# Reshaping a minibinder for a Pseudomonas ATPase

The surface this binder covers is built mostly from helices of its target, a Pseudomonas ATPase of the T2SS/T4P/T4SS family. It mixes nonpolar side chains, including the target's F171, L178, M205 and L208, with charged ones such as E172, D179 and R212. The 93-residue binder lays its helix across them, flanked by strand and loop contacts.

Target sequence: METSKMTSEALKVRAKNLRNAVESMFRVSVTHSQALELVAREENYPTWDAACASFKPSSTQDVTQIGAHEESNLSVHQVLAPSSSLGVLIVVWGVTGQGKTSTARAIVEDLIAQQDGDKPTDILHVGLKKFSYPERVSARYIPGAESILRSGQITETLVVVDELRDPYAAFEVVAMVLDGAKVIVTLHAKSPVDRLRALLKAQGMGELLLERLLENGQVMAITARR

Starting binder: DDENEVIVEQSDDGVIILTRGDRTLRFQLDRYHHHHHRRYRLRIEYRDGDDDPEVYVYDNVDLTDALLIMYRARRIFLIFIRGPPRFRVRDRD

Backbone model:
């Protein structure tokens, strides 16, 4: 089964819990389908079918076509939502001068601007510090990707790698995404998936991790633009 | 010889071997079907020199769990290297 989505499963669990609560509190019968429709509307979808369309499973072959050609303007907030337990790798790719850093910065700034509540966003920034995050962000900076091996638990931290060049960092990135982390990388490439495979080829299992992420629809590519 | 050099051997039959000096970490990942679902058996062998291998077997797991277990074992195997590892691929004999 290649269509299992962690976000969809989380909403199904929430629907089951909602169904049980409503039946207990109000002594009425609620079907599983009715509970799914209620949860979908709570998430601002008009129907469960509409919510499911937003969880579209990604076949591993379809990810190689993500970019400007498909106009894949995915909502960053849907992909990076704190309610999602599924890890995600967002690859901002292009060649020199195409605005990879600016695009990654814009994604992060949009996420920060839409944060509710008083809790700061935790960011681990890997690589050269080319920009500063706002003071409401709790940011750690590490200069080399080789240091990721020693950085500890980061599943609740947004990881930003600018730029992903190092095979050891590539391995740690795919592993932490498989383990539930949300990671944004900039990648100098003419073909982002081919470049990731090349970085992972010598790592002893790195390609297995990437292929699993691709099967799960956990890799998304954004063509760098001004 | 080089404490940071890690020799990587990969085979078509699902065996991956990491070697650094006298230490080896061997993964064997086998796929099978159980009640019409893909399941996996992961065998991990760690050997230090001439010692008997330490063997760990994880059966009836899904692929994501198997890969995460492999990742954690690899991480432990590498954590004793002082500095970044230098991987070198070697064809299977």
């Amino acid at each position: 089964m290649e269509t299992s989505k962690m976000t969809s499963e989380a909403l199904k669990v929430r629907a089951k819990n909602l169904r049980n609560a409503v039946e207990s509190m109000f002594r009425v019968s609620v079907t599983h389908s009715q509970a799914l429709e209620l949860v979908a509307r709570e998430e601002n979808y008009p129907t469960w079918d509409a919510a499911c369309a937003s969880f579209k499973p990604s076949s591993t072959q379809d990810v190689t076509q993500i970019g400007a050609h498909e106009e894949s303007n995915l909502s960053v907030h849907q992909v990076l939502a704190p309610s999602s337990s599924l890890g995600v790798l967002i690859v901002v790719w292009g060649v020199t001068g195409q605005g990879k850093t600016s695009t990654a910065r814009a994604i992060v700034e949009d996420l920060i601007a839409q944060q509710d509540g008083d809790k700061p966003t935790d960011i681990l920034h890997v690589g050269l510090k080319k920009f500063s995050y706002p003071e409401r962000v709790s940011a750690r900076y590490i200069p080399g990707a080789e240091s990721i091996l020693r950085s500890g638990q980061i599943t609740e931290t947004l990881v930003v790698v600018d730029e992903l060049r190092d095979p050891y960092a590539a391995f740690e990135v795919v592993a932490m995404v498989l383990d539930g982390a949300k990671v944004i990388v900039t990648l100098h490439a003419k073909s982002p998936v081919d470049r990731l495979r090349a970085l992972l080829k010598a790592q002893g299992m790195g390609e297995l991790l990437l292929e699993r992420l691709l099967e799960n629809g956990q890799v998304m590519a954004i063509t760098a633009r001004r | 010889d080089d404490e940071n050099e890690v020799i990587v051997e990969q085979s078509d039959d699902g065996v991956i071997i990491l070697t650094r000096g006298d230490r080896t970490l061997r993964f064997q990942l086998d796929r099978y079907h159980h009640h019409h679902h893909r399941r996996y058996r992961l065998r991990i062998e760690y050997r230090d020199g001439d010692d008997d291998p330490e063997v760990y077997v994880y059966d009836n797991v899904d692929l994501t769990d198997a890969l995460l277990i492999m990742y954690r074992a690899r991480r432990i195997f590498l954590i004793f290297i002082r500095g970044p590892p230098r991987f070198r691929v070697r064809d299977r004999d």

Nothing here was measured: every structure and outcome comes from a predictive model. Each mutant is compared with the parent, the best design so far.

## I16Y+M70I+R75L+G83Q

What happens when strand, helix and loop change together?

Prediction: The combination is expected to hurt badly, leaving no reliable binding geometry. In the parent, I16 and M70 lie against target M205, and R75 hydrogen-bonds to the backbone of target L149. Leucine's side chain cannot make that bond, one possible cause.

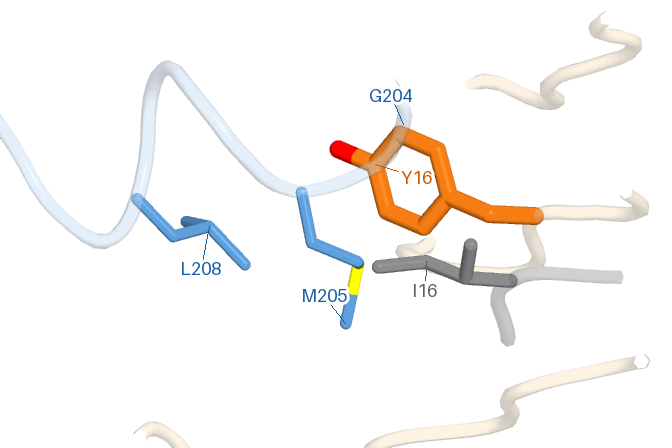
I16Y near target G204, M205 and L208, with the old side chain gray, the new one orange and target residues blue. In every panel, a dashed line is a polar contact in that particular model; the text counts only contacts that most of the models share.

## R72N+R86F

Can the binder spare these arginines?

Prediction: The calculation disfavors the pair. Neutral, shorter N72 loses the salt bridge to target D179, a plausible cost, and F86 gives up a glancing contact with target Y168. Elsewhere, binder I16, L67 and R75 also lose interactions.

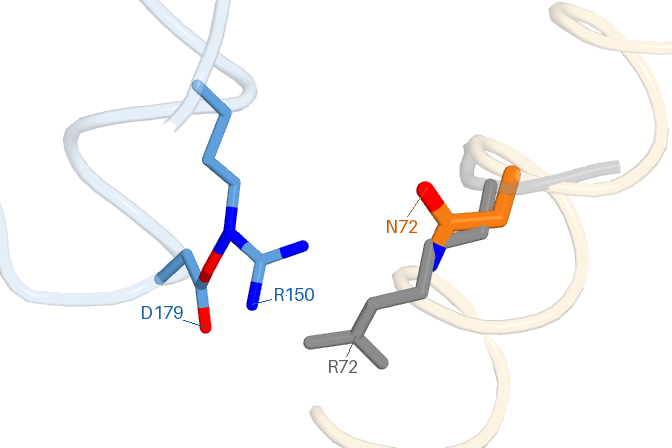
R72N with target R150 and D179.

## F27K+L63V+L68F+R74K

How do one strand replacement and three helix replacements fare?

Prediction: They are strongly disfavored, and the binder's placement becomes uncertain. The parent's L63 rests on target R212, L68 on target L178 and D179, and R74 hydrogen-bonds to target Q203. Lysine keeps arginine's charge but offers fewer hydrogen bonds; blame cannot be assigned.

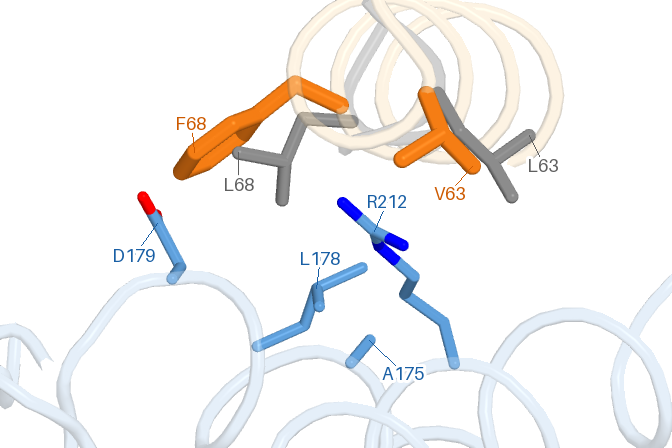
L68F and L63V laid onto the parent's pose, with target A175, L178, D179 and R212.

## S11D+Y71W+I79L+P84I

What does a set that enlarges a mid-helix aromatic do?

Prediction: It is expected to help, and all four replacements carry forward. Like tyrosine, W71 touches target F171 and A175 and hydrogen-bonds to E172, but it also reaches target M176 and D179. Binder I84 and R74 now meet target Y168, and R74 gains a salt bridge to target E172. D11 and L79 make no lasting contact. The broader ring plausibly contributes, though it is not tested alone.

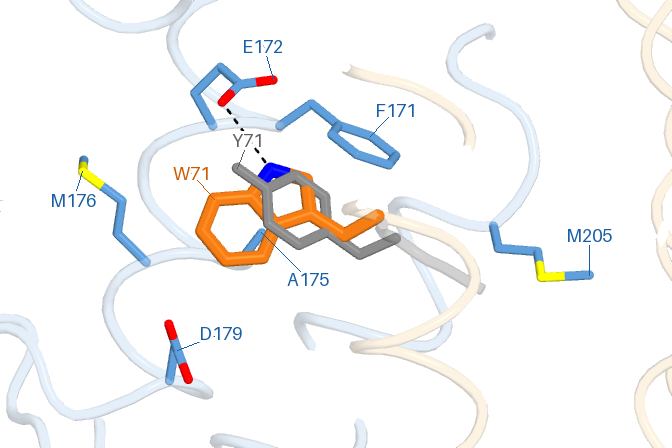
Y71W among target F171, E172, A175, M176 and D179.

## L68N+L79F+F80L+P85A

What follows from altering the helix and the loop after it?

Prediction: A large setback is expected, with no dependable pose. The parent's L68 covers target L178 and P85 touches target Y168, while positions 79 and 80 lack steady contacts. Polar asparagine may be a poor partner for the target's leucine.

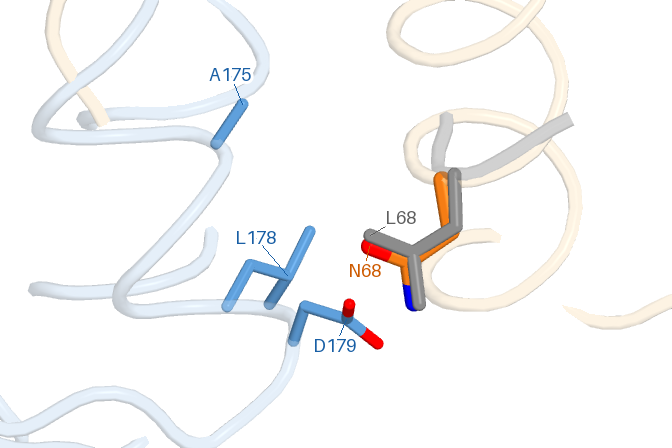
L68N laid onto the parent's pose, with target A175, L178 and D179.

## Y32H+F80G

Does replacing these two aromatics matter?

Prediction: The calculation favors this mutant, which becomes the parent. Neither position steadily touches the target, before or after. However, binder L78 and L79 settle onto target L149, and L79 onto target R150, while binder R74, I84 and P85 leave target Y168. Flexible glycine may let the helix end reseat, but histidine's share is unknown.

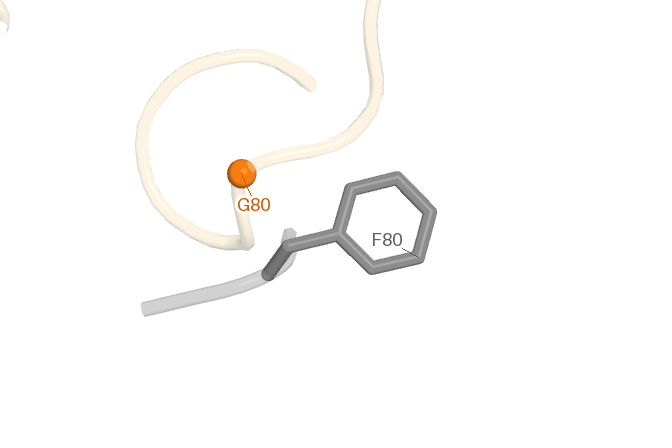
F80G, with no target residue near enough to draw.

## L29Y+L68F

Is there room for rings in place of these leucines?

Prediction: The swap is expected to hurt severely, and no convincing complex emerges. The parent's L29 only grazes target M205 and L208, while L68 sits against target L178 and D179. Either ring could crowd its surroundings.

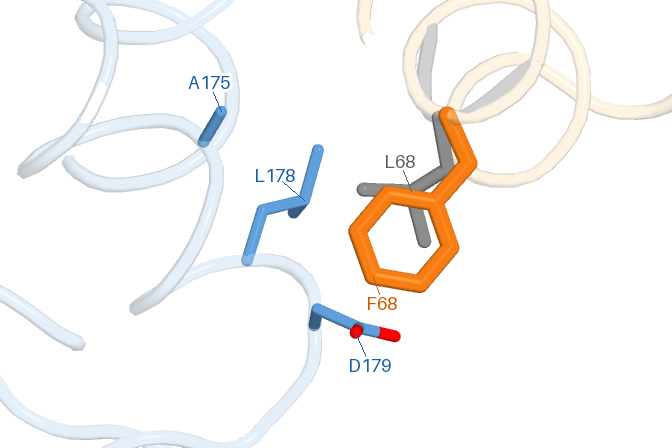
L68F laid onto the parent's pose, with target A175, L178 and D179.

## V6L+F27Y

What do two modest enlargements bring?

Prediction: The calculation is essentially indifferent, so the parent stays. Y27 keeps phenylalanine's contact with target M205 and adds a hydrogen bond to the target's G204 backbone. L6 sits more fully on target Y168, and L29 on target M205. Binder R74 loses its salt bridge to target E172 and L78 leaves target Y168, perhaps cancelling the gains.

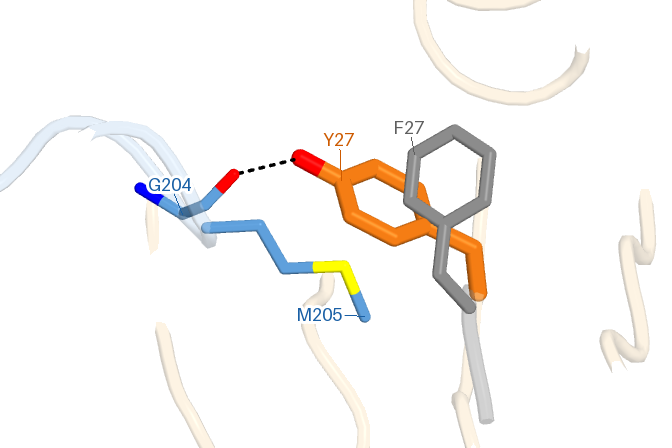
F27Y beside target G204 and M205.

## D1S+D11S+W71Y+L79A

What if two positions revert while two others shrink?

Prediction: This mutant is heavily disfavored and cannot be reliably docked. Neither aspartate has a steady target contact. Tyrosine offers less surface than W71, and alanine less than L79, which lies on target L149 and R150. The starting binder docks with Y71, so that reversal is an incomplete explanation.

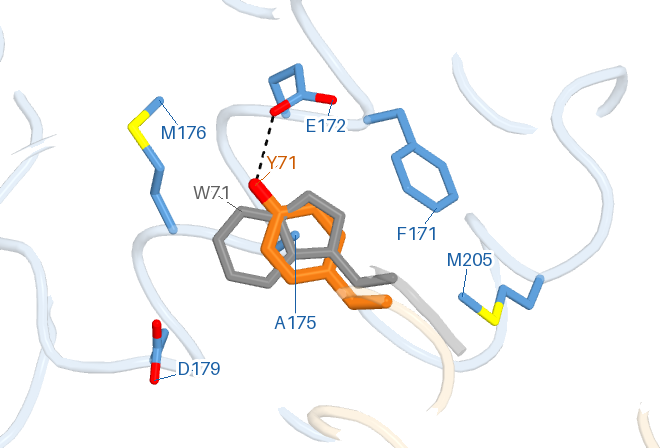
W71Y among target F171, E172, A175, M176 and D179.

## D59E+L68V+W71Y+R74Y

How does tyrosine at both 71 and 74 fare in this set?

Prediction: Substantial harm is expected, and the pose is unresolved. The parent's W71 and R74 both engage target F171 and E172, and tyrosine cannot supply arginine's salt bridge. Valine may also fall short of target L178. D59 has no steady target partner.

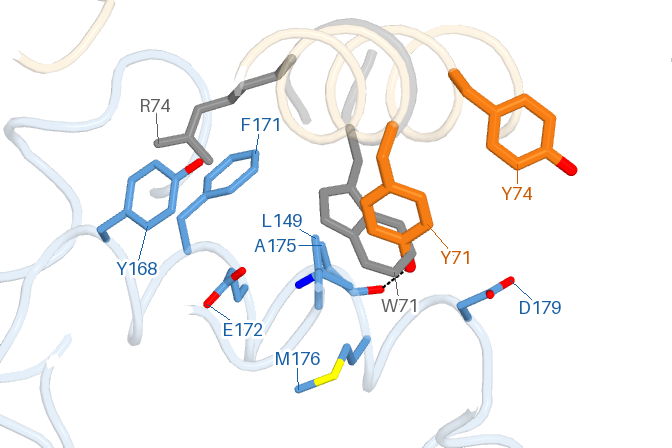
W71Y and R74Y near target Y168, F171, E172 and A175.

## T64S+L67F+R75Y+L79F

Can the helix take three more rings and a serine?

Prediction: The calculation strongly disfavors them, finding no trustworthy arrangement. The parent's L67 nestles among target L178, M205, L208, L209 and R212, where phenylalanine may not fit. Serine lacks the methyl of T64, which touches target L178, and tyrosine forfeits R75's salt bridge to target E172.

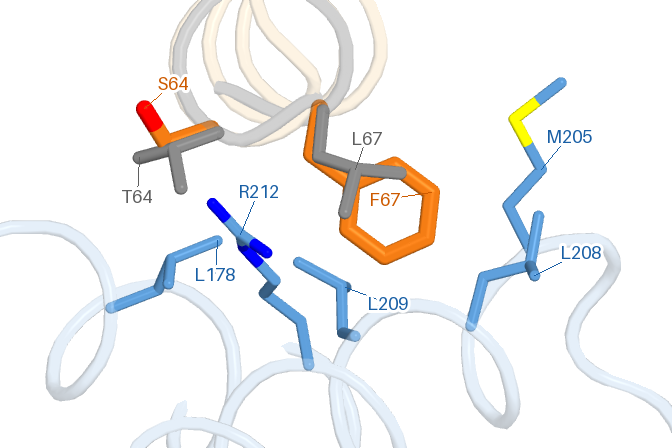
L67F and T64S laid onto the parent's pose, with target L178, M205, L208, L209 and R212.

## I16L+R74E

What comes of pairing an isomer swap with a charge reversal?

Prediction: The pair is expected to hurt greatly, leaving the docking in doubt. Glutamate would put negative charge where R74 pairs with target E172, suggesting repulsion. Leucine reshapes the side chain against target G204 and M205, and could contribute too.

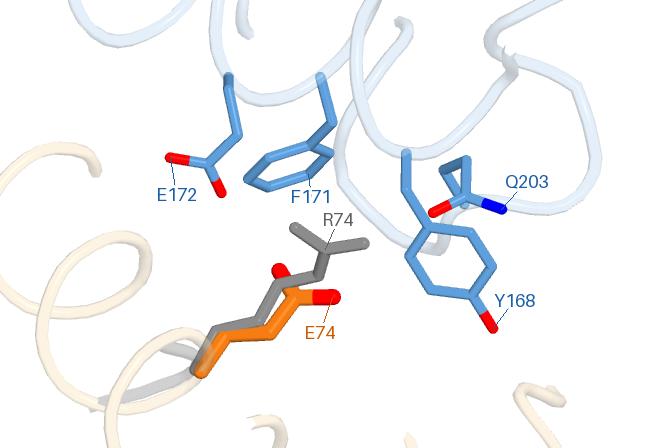
R74E laid onto the parent's pose, with target Y168, F171, E172 and Q203.

## L63A+L79P

How much do the leucines at the helix ends matter?

Prediction: Replacing both this way is sharply disfavored, with no settled pose. Alanine trims the side chain lying on target R212. Proline could distort the helix where L79 meets target L149 and R150.

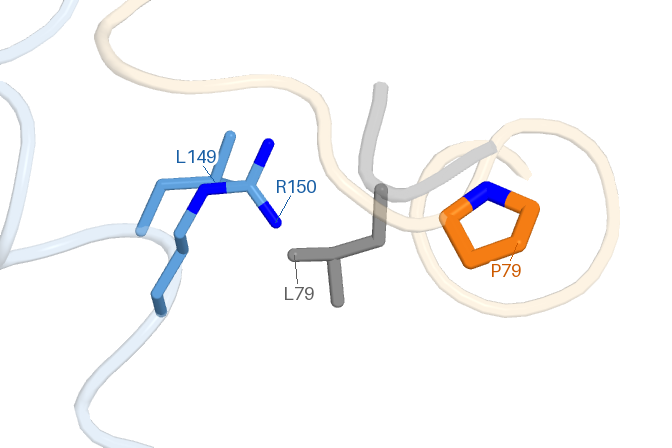
L79P laid onto the parent's pose, with target L149 and R150.

## L68F+L79K

Could a ring and a positive charge stand in for leucines?

Prediction: A major loss is expected, and the binder finds no clear seat. Lysine would bring like charge toward target R150, which the parent's L79 touches. Phenylalanine again adds bulk by target L178 and D179.

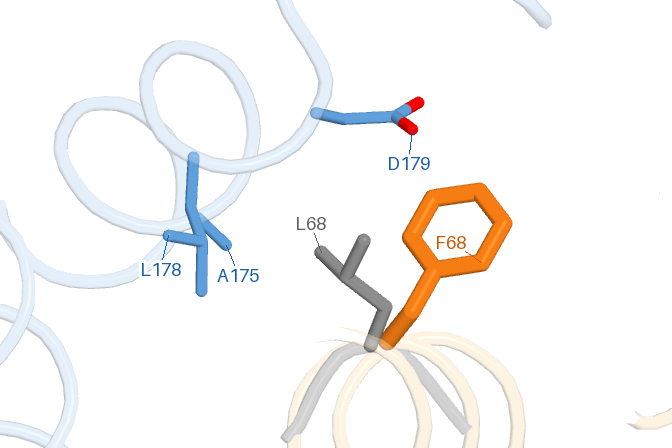
L68F laid onto the parent's pose, with target A175, L178 and D179.

## L63K+L67Q+L78W+L79V

What if four helix leucines change at once?

Prediction: The result is strongly disfavored, its geometry uncertain. Lysine could repel target R212, and glutamine makes L67's largely nonpolar niche more polar. Tryptophan and valine resize the side chains covering target L149.

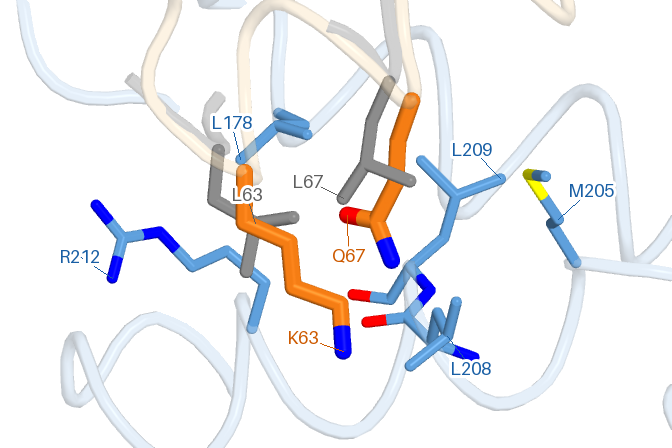
L67Q and L63K laid onto the parent's pose, with target L178, M205, L208, L209 and R212.

## L63V+L68F

Is staying hydrophobic enough?

Prediction: These replacements are expected to hurt considerably, yielding no credible pose. Valine shortens the reach toward target R212, and phenylalanine enlarges the side chain facing target L178. Shape seems to matter: every mutant containing L68F fares poorly, although it never appears alone.

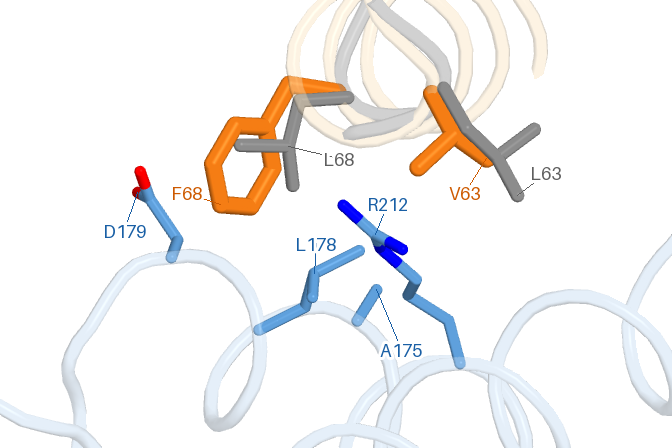
L68F and L63V laid onto the parent's pose, with target A175, L178, D179 and R212.

## L63I+R74G

How does the helix respond to isoleucine and glycine?

Prediction: The calculation weighs heavily against them and cannot place the binder securely. Glycine removes the side chain linking position 74 to target F171, E172 and Q203, and may loosen the helix. Isoleucine's different branching beside target R212 could also matter.

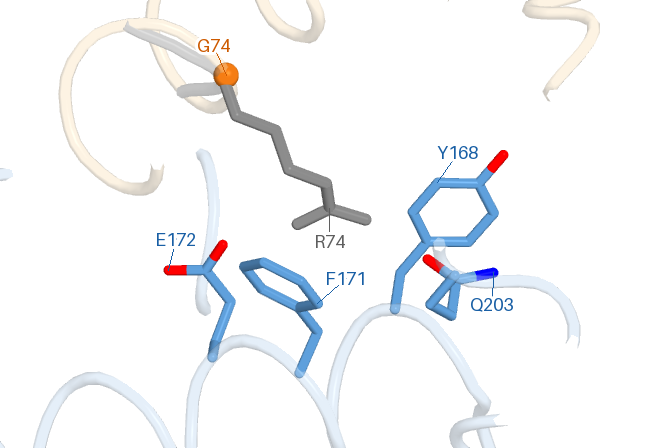
R74G laid onto the parent's pose, with target Y168, F171, E172 and Q203.

## V8W+L29M

What do larger side chains on the strands do?

Prediction: They are expected to hurt markedly, with no stable placement. The parent's V8 merely brushes target A202, Q203 and G204, and L29 is similarly peripheral. Tryptophan might clash, but such light contacts do not explain the result.

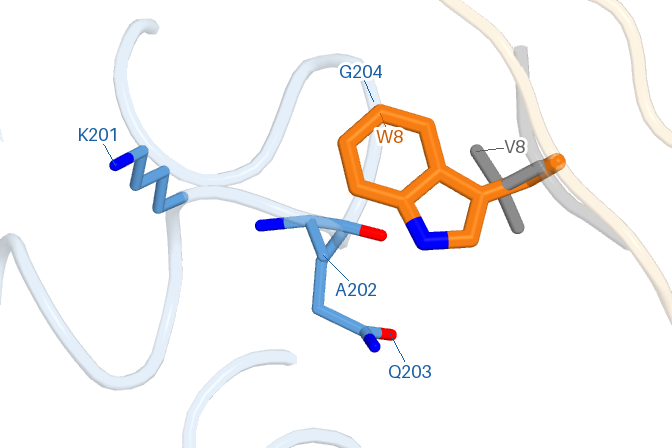
V8W laid onto the parent's pose, with target K201, A202, Q203 and G204.

## The resulting binder

The best design carries S11D+Y32H+Y71W+I79L+F80G+P84I. The calculation favors it strongly over the start and models its interface with confidence.

Final sequence: DDENEVIVEQDDDGVIILTRGDRTLRFQLDRHHHHHHRRYRLRIEYRDGDDDPEVYVYDNVDLTDALLIMWRARRIFLLGIRGIPRFRVRDRD

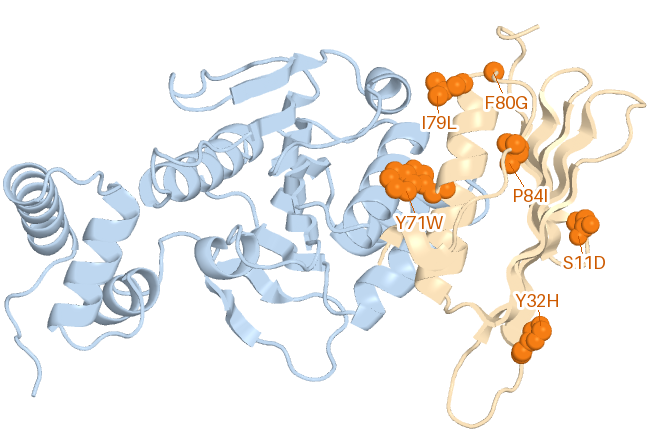
The final complex, target pale blue and binder pale orange, with changed side chains as orange spheres.

## What this target wants

The predictions favor a helix with well-fitted nonpolar side chains: binder L63, T64, L67 and L68 over the target's L178, L208, L209 and R212, and binder L78 and L79 on target L149. Binder I16, F27 and M70 gather around target M205.

In the middle, they favor tryptophan at binder position 71, spanning target F171 to D179, and arginines at 74 and 75 that pair with target E172 and donate hydrogen bonds nearby. Keeping binder R72 also looks prudent.

They disfavor mutants with rings or polar groups at binder positions 67 and 68, substitutes for L63 or R74, or a small, charged or helix-breaking residue at 79. Because replacements always come in groups, each single-position preference remains an inference.